# Shaping a minibinder against BcrA

A loop tyrosine, contacted by both helices of the starting binder, is the landmark of this site on BcrA, the ATP-binding protein of a putative bacitracin ABC transporter from Peptoniphilaceae. Beside the loop runs a target helix bearing nonpolar side chains and a lysine.

Target sequence: MIIETRNLNKKFGNFQALKNLNLNIEEGNIYGLVGPNGAGKSTLLKILAGHINKSDGTLKIFEKESQEDLNKARSQMGFLIENAAFYDYMTGKQNLIYIAKLKGLDPKNEDIWDLCKTFKIDDSLNKKVKSYSTGMKQRLGMVAATMNRPKILVLDEPINGLDPQGIVELRNFIKKINLEWSTSIIISSHILSELSVVANKFAFIKKGELIEEISLEKLHEKSKRYYELEFEDPDLKKALPILEENKFTEDYKVKNDSFVEVYNEVDIKKLQELLGKNGIFLKSYKKNEGNLEDYYVNLMEEK

Starting binder: MTEFEKKLDEMLEKDEKELEKLDKLAKEAEKSDPELAKKLEELLDERAEEAFKRVENFIDEYEKKKQ

Folding the sequences together gives this model.
């Protein structure tokens, strides 16, 4: 584990922003932190960055938890948390120079300026940041966060405020450095579909609590296609015990008096034969593709 | 936060406030006195460059003392 929390708590006066949060982040992953605004995502990321202190519990980065070791670990990390706090009346170049110096990097190192080309901010470097759009500030922030080739990159809502092309470019860059630099990435969003294209592990957080920690593969399994079975009223109530006894419904949800959703694989022909033997009519059936966003919405509403 | 980081933040905040005042003055002059507005914008640029050099030197001095 490159990042581990155990019973992590954070209080701001009477408000408890994180409630016994337990996270396990593995090396080499692109880890999605998903939840509604106010769920504690930014609070967690700020604690990782050392911008605020935890109230209780343990935080380990690279298996170390002392304050000295955490500070050392953070020098190998990159952060884009909050709105990028650049010096507005300085140029983009000047901002990157002083940040490079603060990180102990030589501003003459062409790697930094090659990143500016990658993020398509190179033509704007001689302009004052005050004149930058939100997207331009975000691009400059990504250069600042990645110039040290971090082992861990932490991004708080980095997609917010980007146009569709900017989103594609950010996702491609994240995949590129994960592969080429072996960078582990933590990326937050309140929209699951934005992260499912790039992340391979997820934590769902609500009201400061971990709701679920799940791989992309298992997330797709839980939001997978299902059979929607429609019965003539009132046959559904008669059908369910028969289907359960014959193991057609290992995982299912009754929608109303006429519809049931079955999430396991079903041999529809055998199911219809069984029901017919018992005088039960299946009015229709439909195979539906899963929807990740619906799964996420239902998960957040149930808890 | 180290004493160095606190002093750097204070320096940056002070410089930003002064530059913001100059920017306001230049913008207020744009309609009534375009020649003054141009001179104020030039002063803004000069002061921004001076502020950057102060910050750069402050960091360089700190790095030398660390070694």
């Amino acid at each position: 584990m490159i990042i581990e929390t155990r019973n992590l708590n954070k209080k701001f006066g009477n408000f408890q922003a994180l409630k016994n949060l337990n996270l396990n982040i593995e090396e080499g992953n692109i880890y999605g932190l998903v939840g509604p605004n106010g769920a504690g995502k930014s609070t967690l990321l700020k604690i990782l960055a050392g911008h605020i202190n935890k109230s209780d519990g343990t935080l380990k980065i690279f298996e170390k938890e002392s304050q000295e070791d955490l500070n050392k670990a953070r020098s190998q990390m990159g952060f884009l948390i909050e709105n990028a706090a650049f010096y507005d009346y300085m140029t983009g170049k000047q901002n990157l120079i002083y940040i490079a110096k603060l990180k102990g990097l030589d501003p003459k190192n062409e790697d930094i300026w090659d990143l500016c080309k990658t993020f398509k901010i190179d033509d704007s470097l001689n302009k004052k940041v005050k004149s930058y759009s939100t997207g331009m500030k975000q691009r400059l922030g990504m250069v600042a966060a990645t110039m040290n080739r971090p082992k861990i990159l932490v991004l708080d809502e980095p997609i917010n405020g980007l146009d569709p092309q900017g989103i594609v470019e950010l996702r491609n860059f994240i995949k590129k450095i994960n592969l080429e630099w072996s960078t582990s990435i933590i990326i937050s969003s309140h929209i699951l579909s934005e992260l499912s294209v790039v992340a391979n592990k997820f934590a769902f957080i609500k009201k400061g609590e971990l709701i679920e920690e799940i791989s992309l593969e298992k997330l797709h399994e839980k939001s997978k296609r299902y059979y929607e079975l429609e019965f003539e009223d009132p046959d559904l109530k008669k059908a369910l015990p028969i289907l359960e006894e014959n193991k057609f419904t290992e995982d299912y949800k009754v929608k109303n008096d006429s519809f049931v959703e079955v999430y396991n694989e079903v041999d529809i022909k055998k199911l219809q034969e069984l029901l017919g033997k018992n005088g039960i009519f299946l009015k229709s059936y439909k195979k539906n593709e899963g929807n990740l966003e619906d799964y996420y919405v239902n998960l957040m509403e149930e808890k | 936060m180290t004493e160095f980081e606190k002093k750097l933040d204070e320096m940056l905040e002070k410089d930003e406030k002064e530059l913001e005042k100059l920017d306001k003055l230049a913008k207020e002059a744009e309609k009534s006195d375009p020649e003054l507005a141009k001179k104020l914008e030039e002063l803004l640029d000069e002061r921004a460059e001076e502020a950057f050099k102060r910050v750069e030197n402050f960091i360089d001095e700190y790095e030398k003392k660390k070694q």

All structures and binding effects described here are inferred by computation, not observed in experiments. Each step mutates the baseline, the best design so far, and its mutations carry forward only if predicted binding improves.

## 1. What does Ala48Phe + Phe52Val do?

Predicted binding is far weaker, and the binder cannot be placed reliably. Ala48 lay against target Tyr89, and Phe52 against target Met90, Gln94 and Ile97. Crowding the first spot, underfilling the second, or both may be responsible.

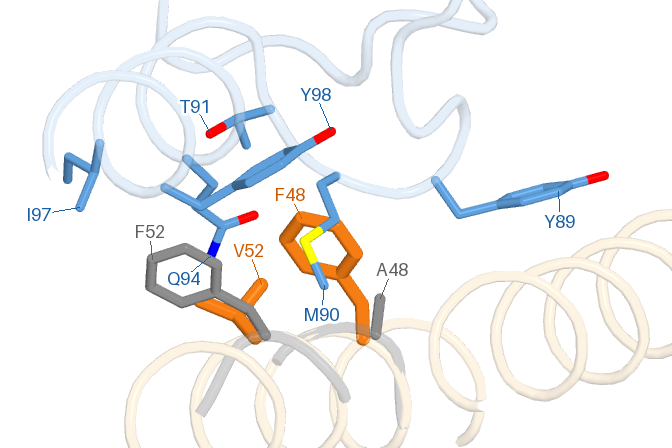
Ala48Phe + Phe52Val laid onto the baseline pose, with old side chains gray, new ones orange, and target residues, including Tyr89, Met90 and Ile97, blue. Each close-up shows one of several predicted models, with close polar atoms joined by dashes; the text follows the consensus of the predictions, so the two can differ.

## 2. How does Asp23Met + Leu44His fare?

It is predicted to bind worse. Both original residues rested on target Tyr89, and Asp23 also hydrogen-bonded to it and formed a salt bridge with target Lys130. Their replacements only graze the target.

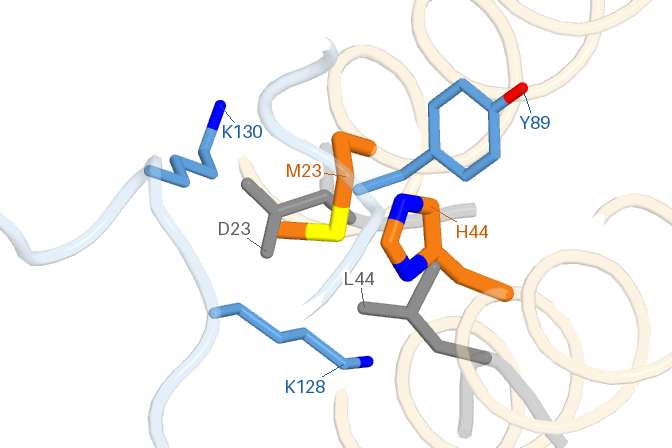
Asp23Met + Leu44His beside target Tyr89, Lys128 and Lys130.

## 3. What follows from Asp15Thr + Glu16Asn?

Predicted binding is about unchanged. Position 15 has no lasting contact either way. Asn16 gives up hydrogen bonds to the backbone of target Asp88 and Tyr89, but also removes a negative charge near Asp88, so the effects may cancel.

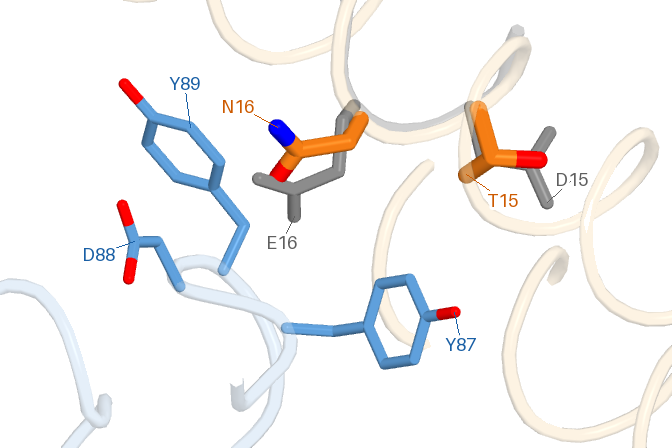
Asp15Thr + Glu16Asn near target Tyr87, Asp88 and Tyr89.

## 4. What happens with Leu8Val + Leu12Ile?

The pair brings a predicted gain and is kept. Val8 still meets target Leu102. Where Leu12 reached only target Tyr87, Ile12 adds target Met90 and Tyr98, and binder Asp9 gains a hydrogen bond to Tyr87. Broader nonpolar packing may help, though neither mutation is tested alone.

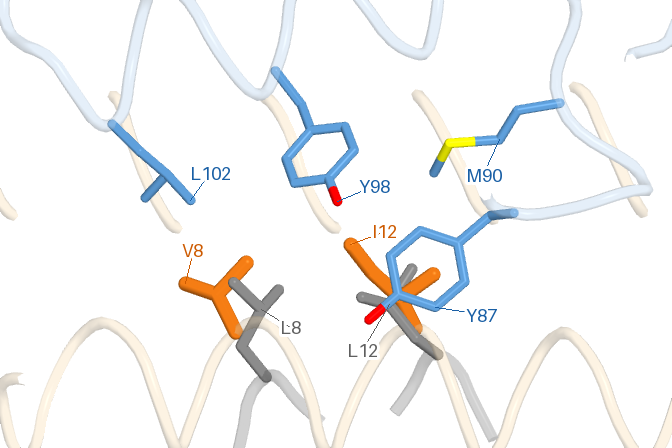
Leu8Val + Leu12Ile with target Tyr87, Met90, Tyr98 and Leu102.

## 5. What does Ile12Tyr change?

Predicted binding is stronger, and Tyr12 joins the baseline. It keeps contact with target Tyr87 and Met90, leaves target Tyr98, and hydrogen-bonds to the backbone of target Tyr89. A ring with a polar tip seems to suit the loop, even though binder Glu16 loses its hydrogen bonds there.

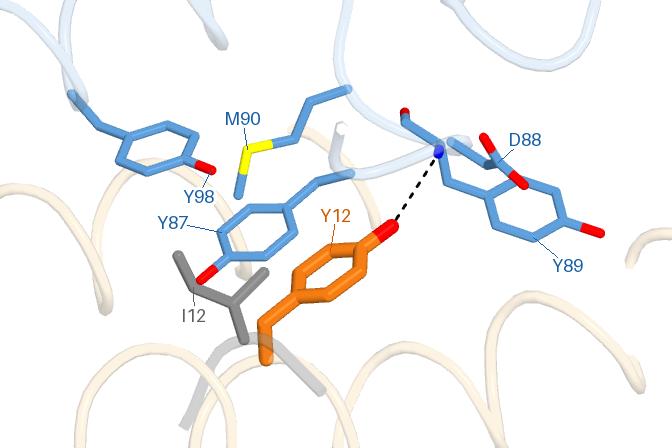
Ile12Tyr among target Tyr87, Tyr89, Met90 and Tyr98.

## 6. How does Glu16Asn fare alone?

The predicted loss is large. Glu16 leaned on target Tyr89, which the shorter Asn16 hardly reaches. Binder Tyr12 switches its hydrogen bond from the backbone of target Tyr89 to that of Phe86. The contrast with step 3 suggests that position 16 depends on its neighbours.

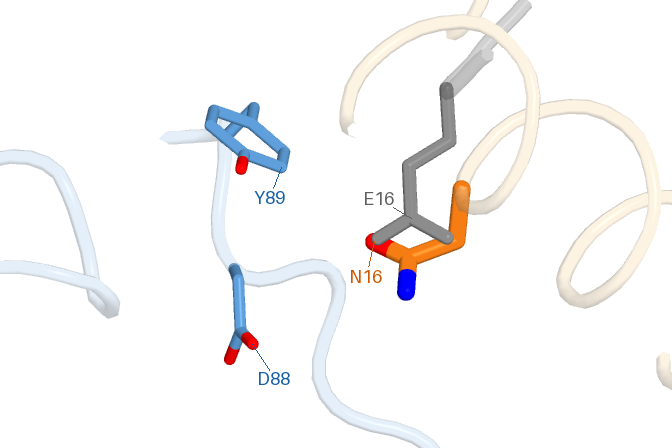
Glu16Asn beside target Asp88 and Tyr89.

## 7. What comes of Leu19Asn?

This variant is predicted to bind far worse. Both side chains contact target Tyr89, but binder Tyr12 loses its hydrogen bond to that residue, and binder Val55 leaves target Met90. The cost may be indirect, arising from a disturbed fit around Tyr12.

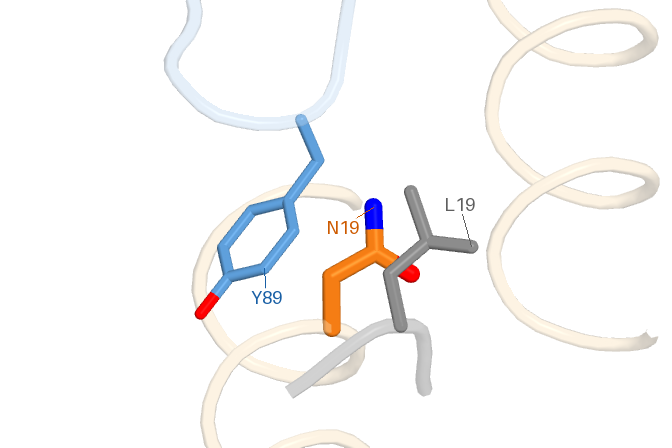
Leu19Asn next to target Tyr89.

## 8. What is the effect of Ala51Met?

Predicted binding is much weaker. Ala51 only brushed target Met90, whereas Met51 presses against it, and binder Val55 loses contact with target Met90 and Tyr98. The added bulk plausibly displaces neighbouring packing.

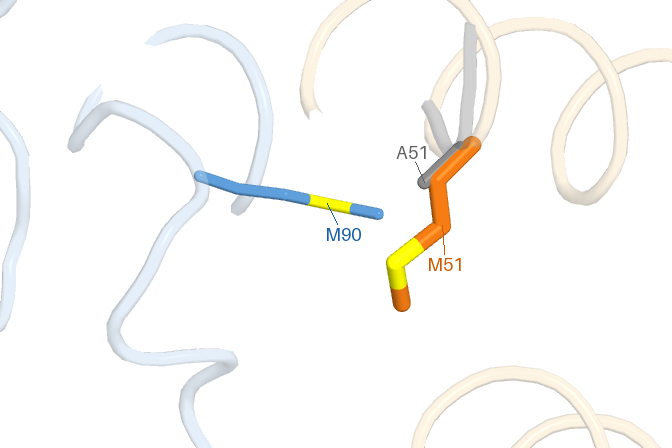
Ala51Met next to target Met90.

## 9. What does Leu19Pro do?

It causes a large predicted loss. Position 19 still meets target Tyr89, but the hydrogen bond from binder Tyr12 disappears again. Proline lacks the backbone NH that helices rely on and may distort the first helix.

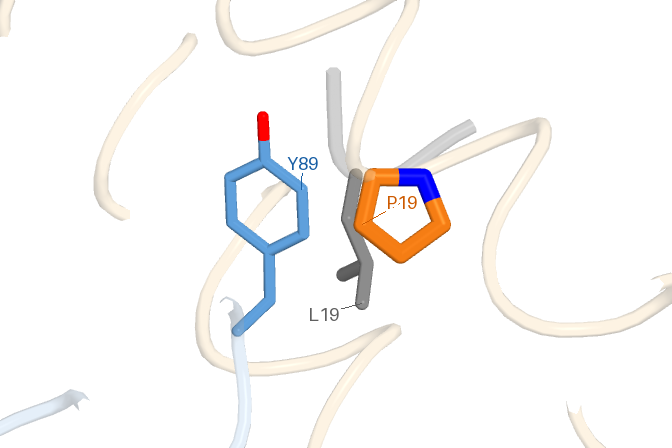
Leu19Pro beside target Tyr89.

## 10. How does Asp60Leu fare?

It is predicted to bind far worse, and no dependable arrangement of the complex emerges. Asp60 formed a salt bridge with target Lys101. Leucine cannot, which suggests that this charge pair helps anchor the second helix.

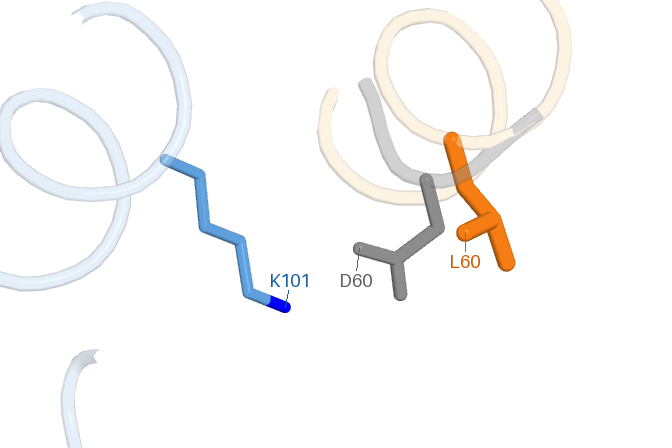
Asp60Leu with target Lys101.

## 11. What happens with Glu5Gln + Asp9Lys?

Predicted binding becomes far weaker. Glu5 lay against target Leu102, and Asp9 hydrogen-bonded to target Tyr87. The new residues merely skim those partners, and binder Tyr12 loses its bond to the loop. Either mutation could be responsible.

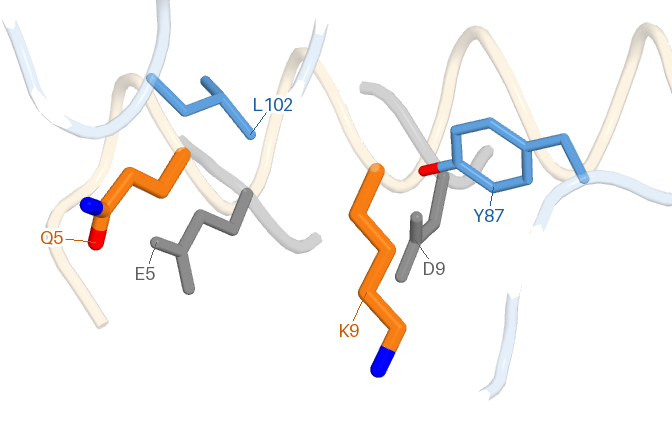
Glu5Gln + Asp9Lys near target Tyr87 and Leu102.

## 12. What follows from Asp45Asn + Glu49Asp?

Predicted binding holds about level, so the baseline stands. Asn45 replaces a salt bridge to target Lys128 with a hydrogen bond, and Asp49 preserves the hydrogen bond to target Gln94. Polar partners appear sufficient here.

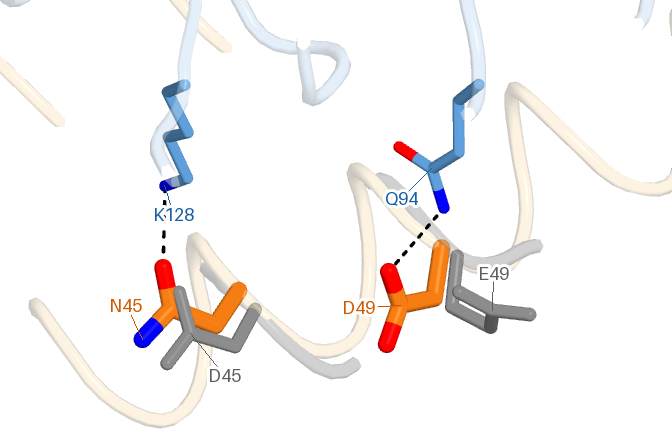
Asp45Asn + Glu49Asp with target Gln94 and Lys128.

## 13. What does Glu20Phe change?

The result is a large predicted loss. Glu20 rested on target Tyr89, but the phenylalanine ring scarcely touches it, and binder Tyr12 loses its hydrogen bond there. An aromatic ring near a tyrosine does not guarantee stacking.

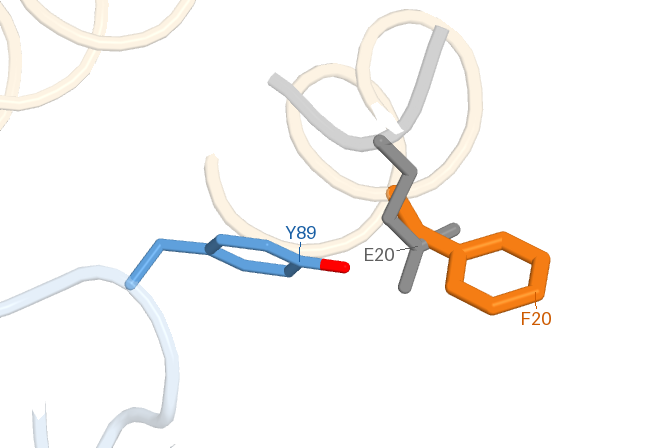
Glu20Phe beside target Tyr89.

## 14. What comes of Asp23Ile?

Predicted binding is far weaker, with no trustworthy placement of the binder. Asp23 both touched and hydrogen-bonded to target Tyr89. Isoleucine, like methionine in step 2, cannot supply that bond, which points to a need for a polar partner.

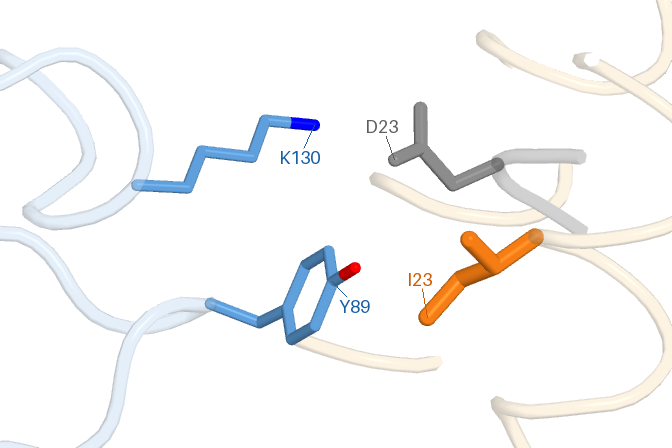
Asp23Ile with target Tyr89 and Lys130.

## 15. What is the effect of Tyr12Arg + Leu19Asn?

The pair is predicted to bind better and enters the baseline. Arg12 gives up Tyr12's contacts with target Met90 and Tyr89 and lies along target Ala85, Phe86 and Tyr87, its backbone hydrogen-bonding to Tyr87. Asn19 stays against target Tyr89. Since Leu19Asn alone was a large predicted loss, Arg12 probably creates a fit that accommodates it.

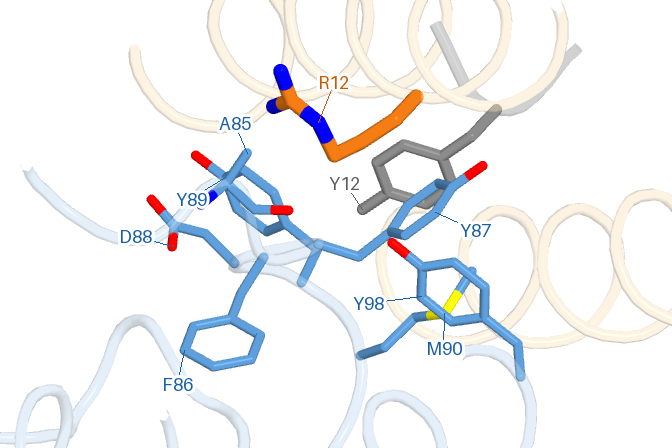
Tyr12Arg with target residues including Ala85, Phe86 and Tyr87.

## 16. What does Thr2Ser + Phe4Ile do?

Predicted binding is essentially the same, and neither mutation is kept. Ser2 drops Thr2's contact with target Asn71, while Ile4 meets target Leu102 as Phe4 did. An aromatic ring seems optional at position 4.

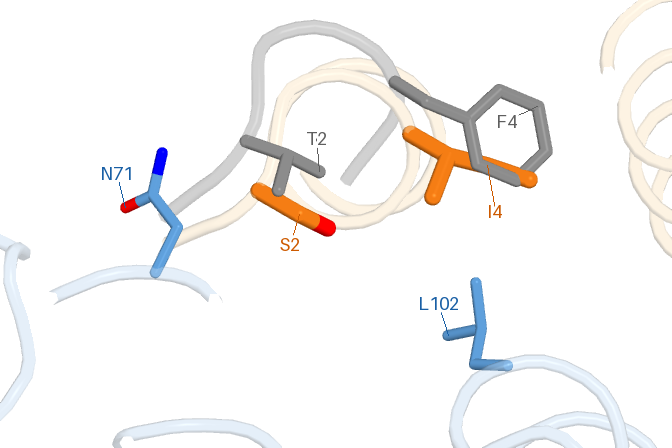
Thr2Ser + Phe4Ile near target Asn71 and Leu102.

## 17. How does Glu16Asn + Glu56Met fare?

Predicted binding is stronger, and both are kept. Asn16 removes Glu16's like charge near target Asp88, retains the hydrogen bond to its backbone, and adds one to the backbone of target Phe86. Met56 trades a salt bridge with target Lys101 for wider packing across target Ile97, Tyr98 and Lys101. Either change could contribute.

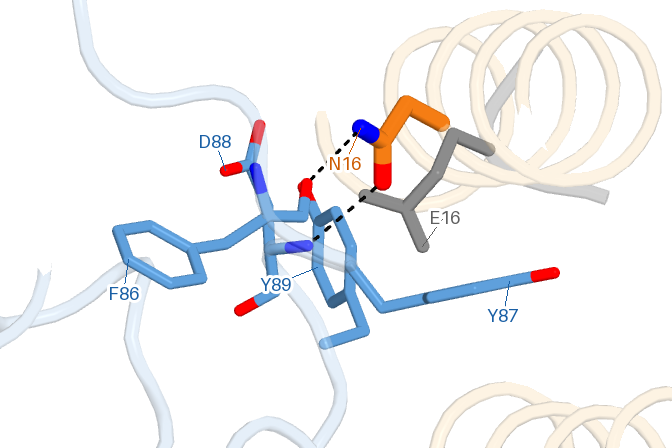
Glu16Asn with target Phe86, Tyr87, Asp88 and Tyr89.

## Which design comes out best?

The design from step 17 is predicted to bind far better than the start, and its modelled interface is confident. It carries Leu8Val + Leu12Arg + Glu16Asn + Leu19Asn + Glu56Met.

Final binder: MTEFEKKVDEMREKDNKENEKLDKLAKEAEKSDPELAKKLEELLDERAEEAFKRVMNFIDEYEKKKQ

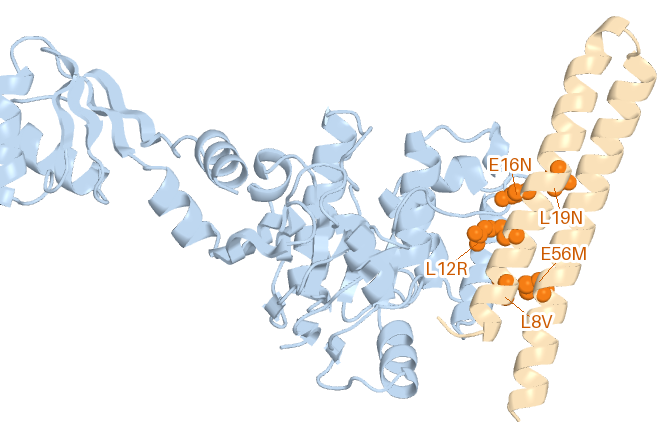
The final complex, with the target pale blue, the binder pale orange, and side chains that differ from the start as orange spheres.

## What does this target want from a binder?

Around target Tyr89, the predictions favor a hydrogen bond from binder Asp23, with Leu44 and the small Ala48 packed alongside. Along target residues 85 to 88, they favor a long Arg12 and a neutral Asn16 that bonds to the backbone. Binder positions 12, 16 and 19 are best judged together, since asparagine at 16 or 19 is a large predicted loss beside Tyr12, yet both appear in the best design.

Against the target helix, the predictions favor nonpolar side chains at binder positions 4, 8, 52, 55, 56 and 59, with an acidic Asp60 facing target Lys101. Binder positions 45 and 49 tolerate conservative polar swaps.

They disfavor nonpolar replacements for binder Asp23 or Asp60, phenylalanine at 20, methionine at 51 and proline at 19, as well as the pairs Ala48Phe + Phe52Val and Glu5Gln + Asp9Lys.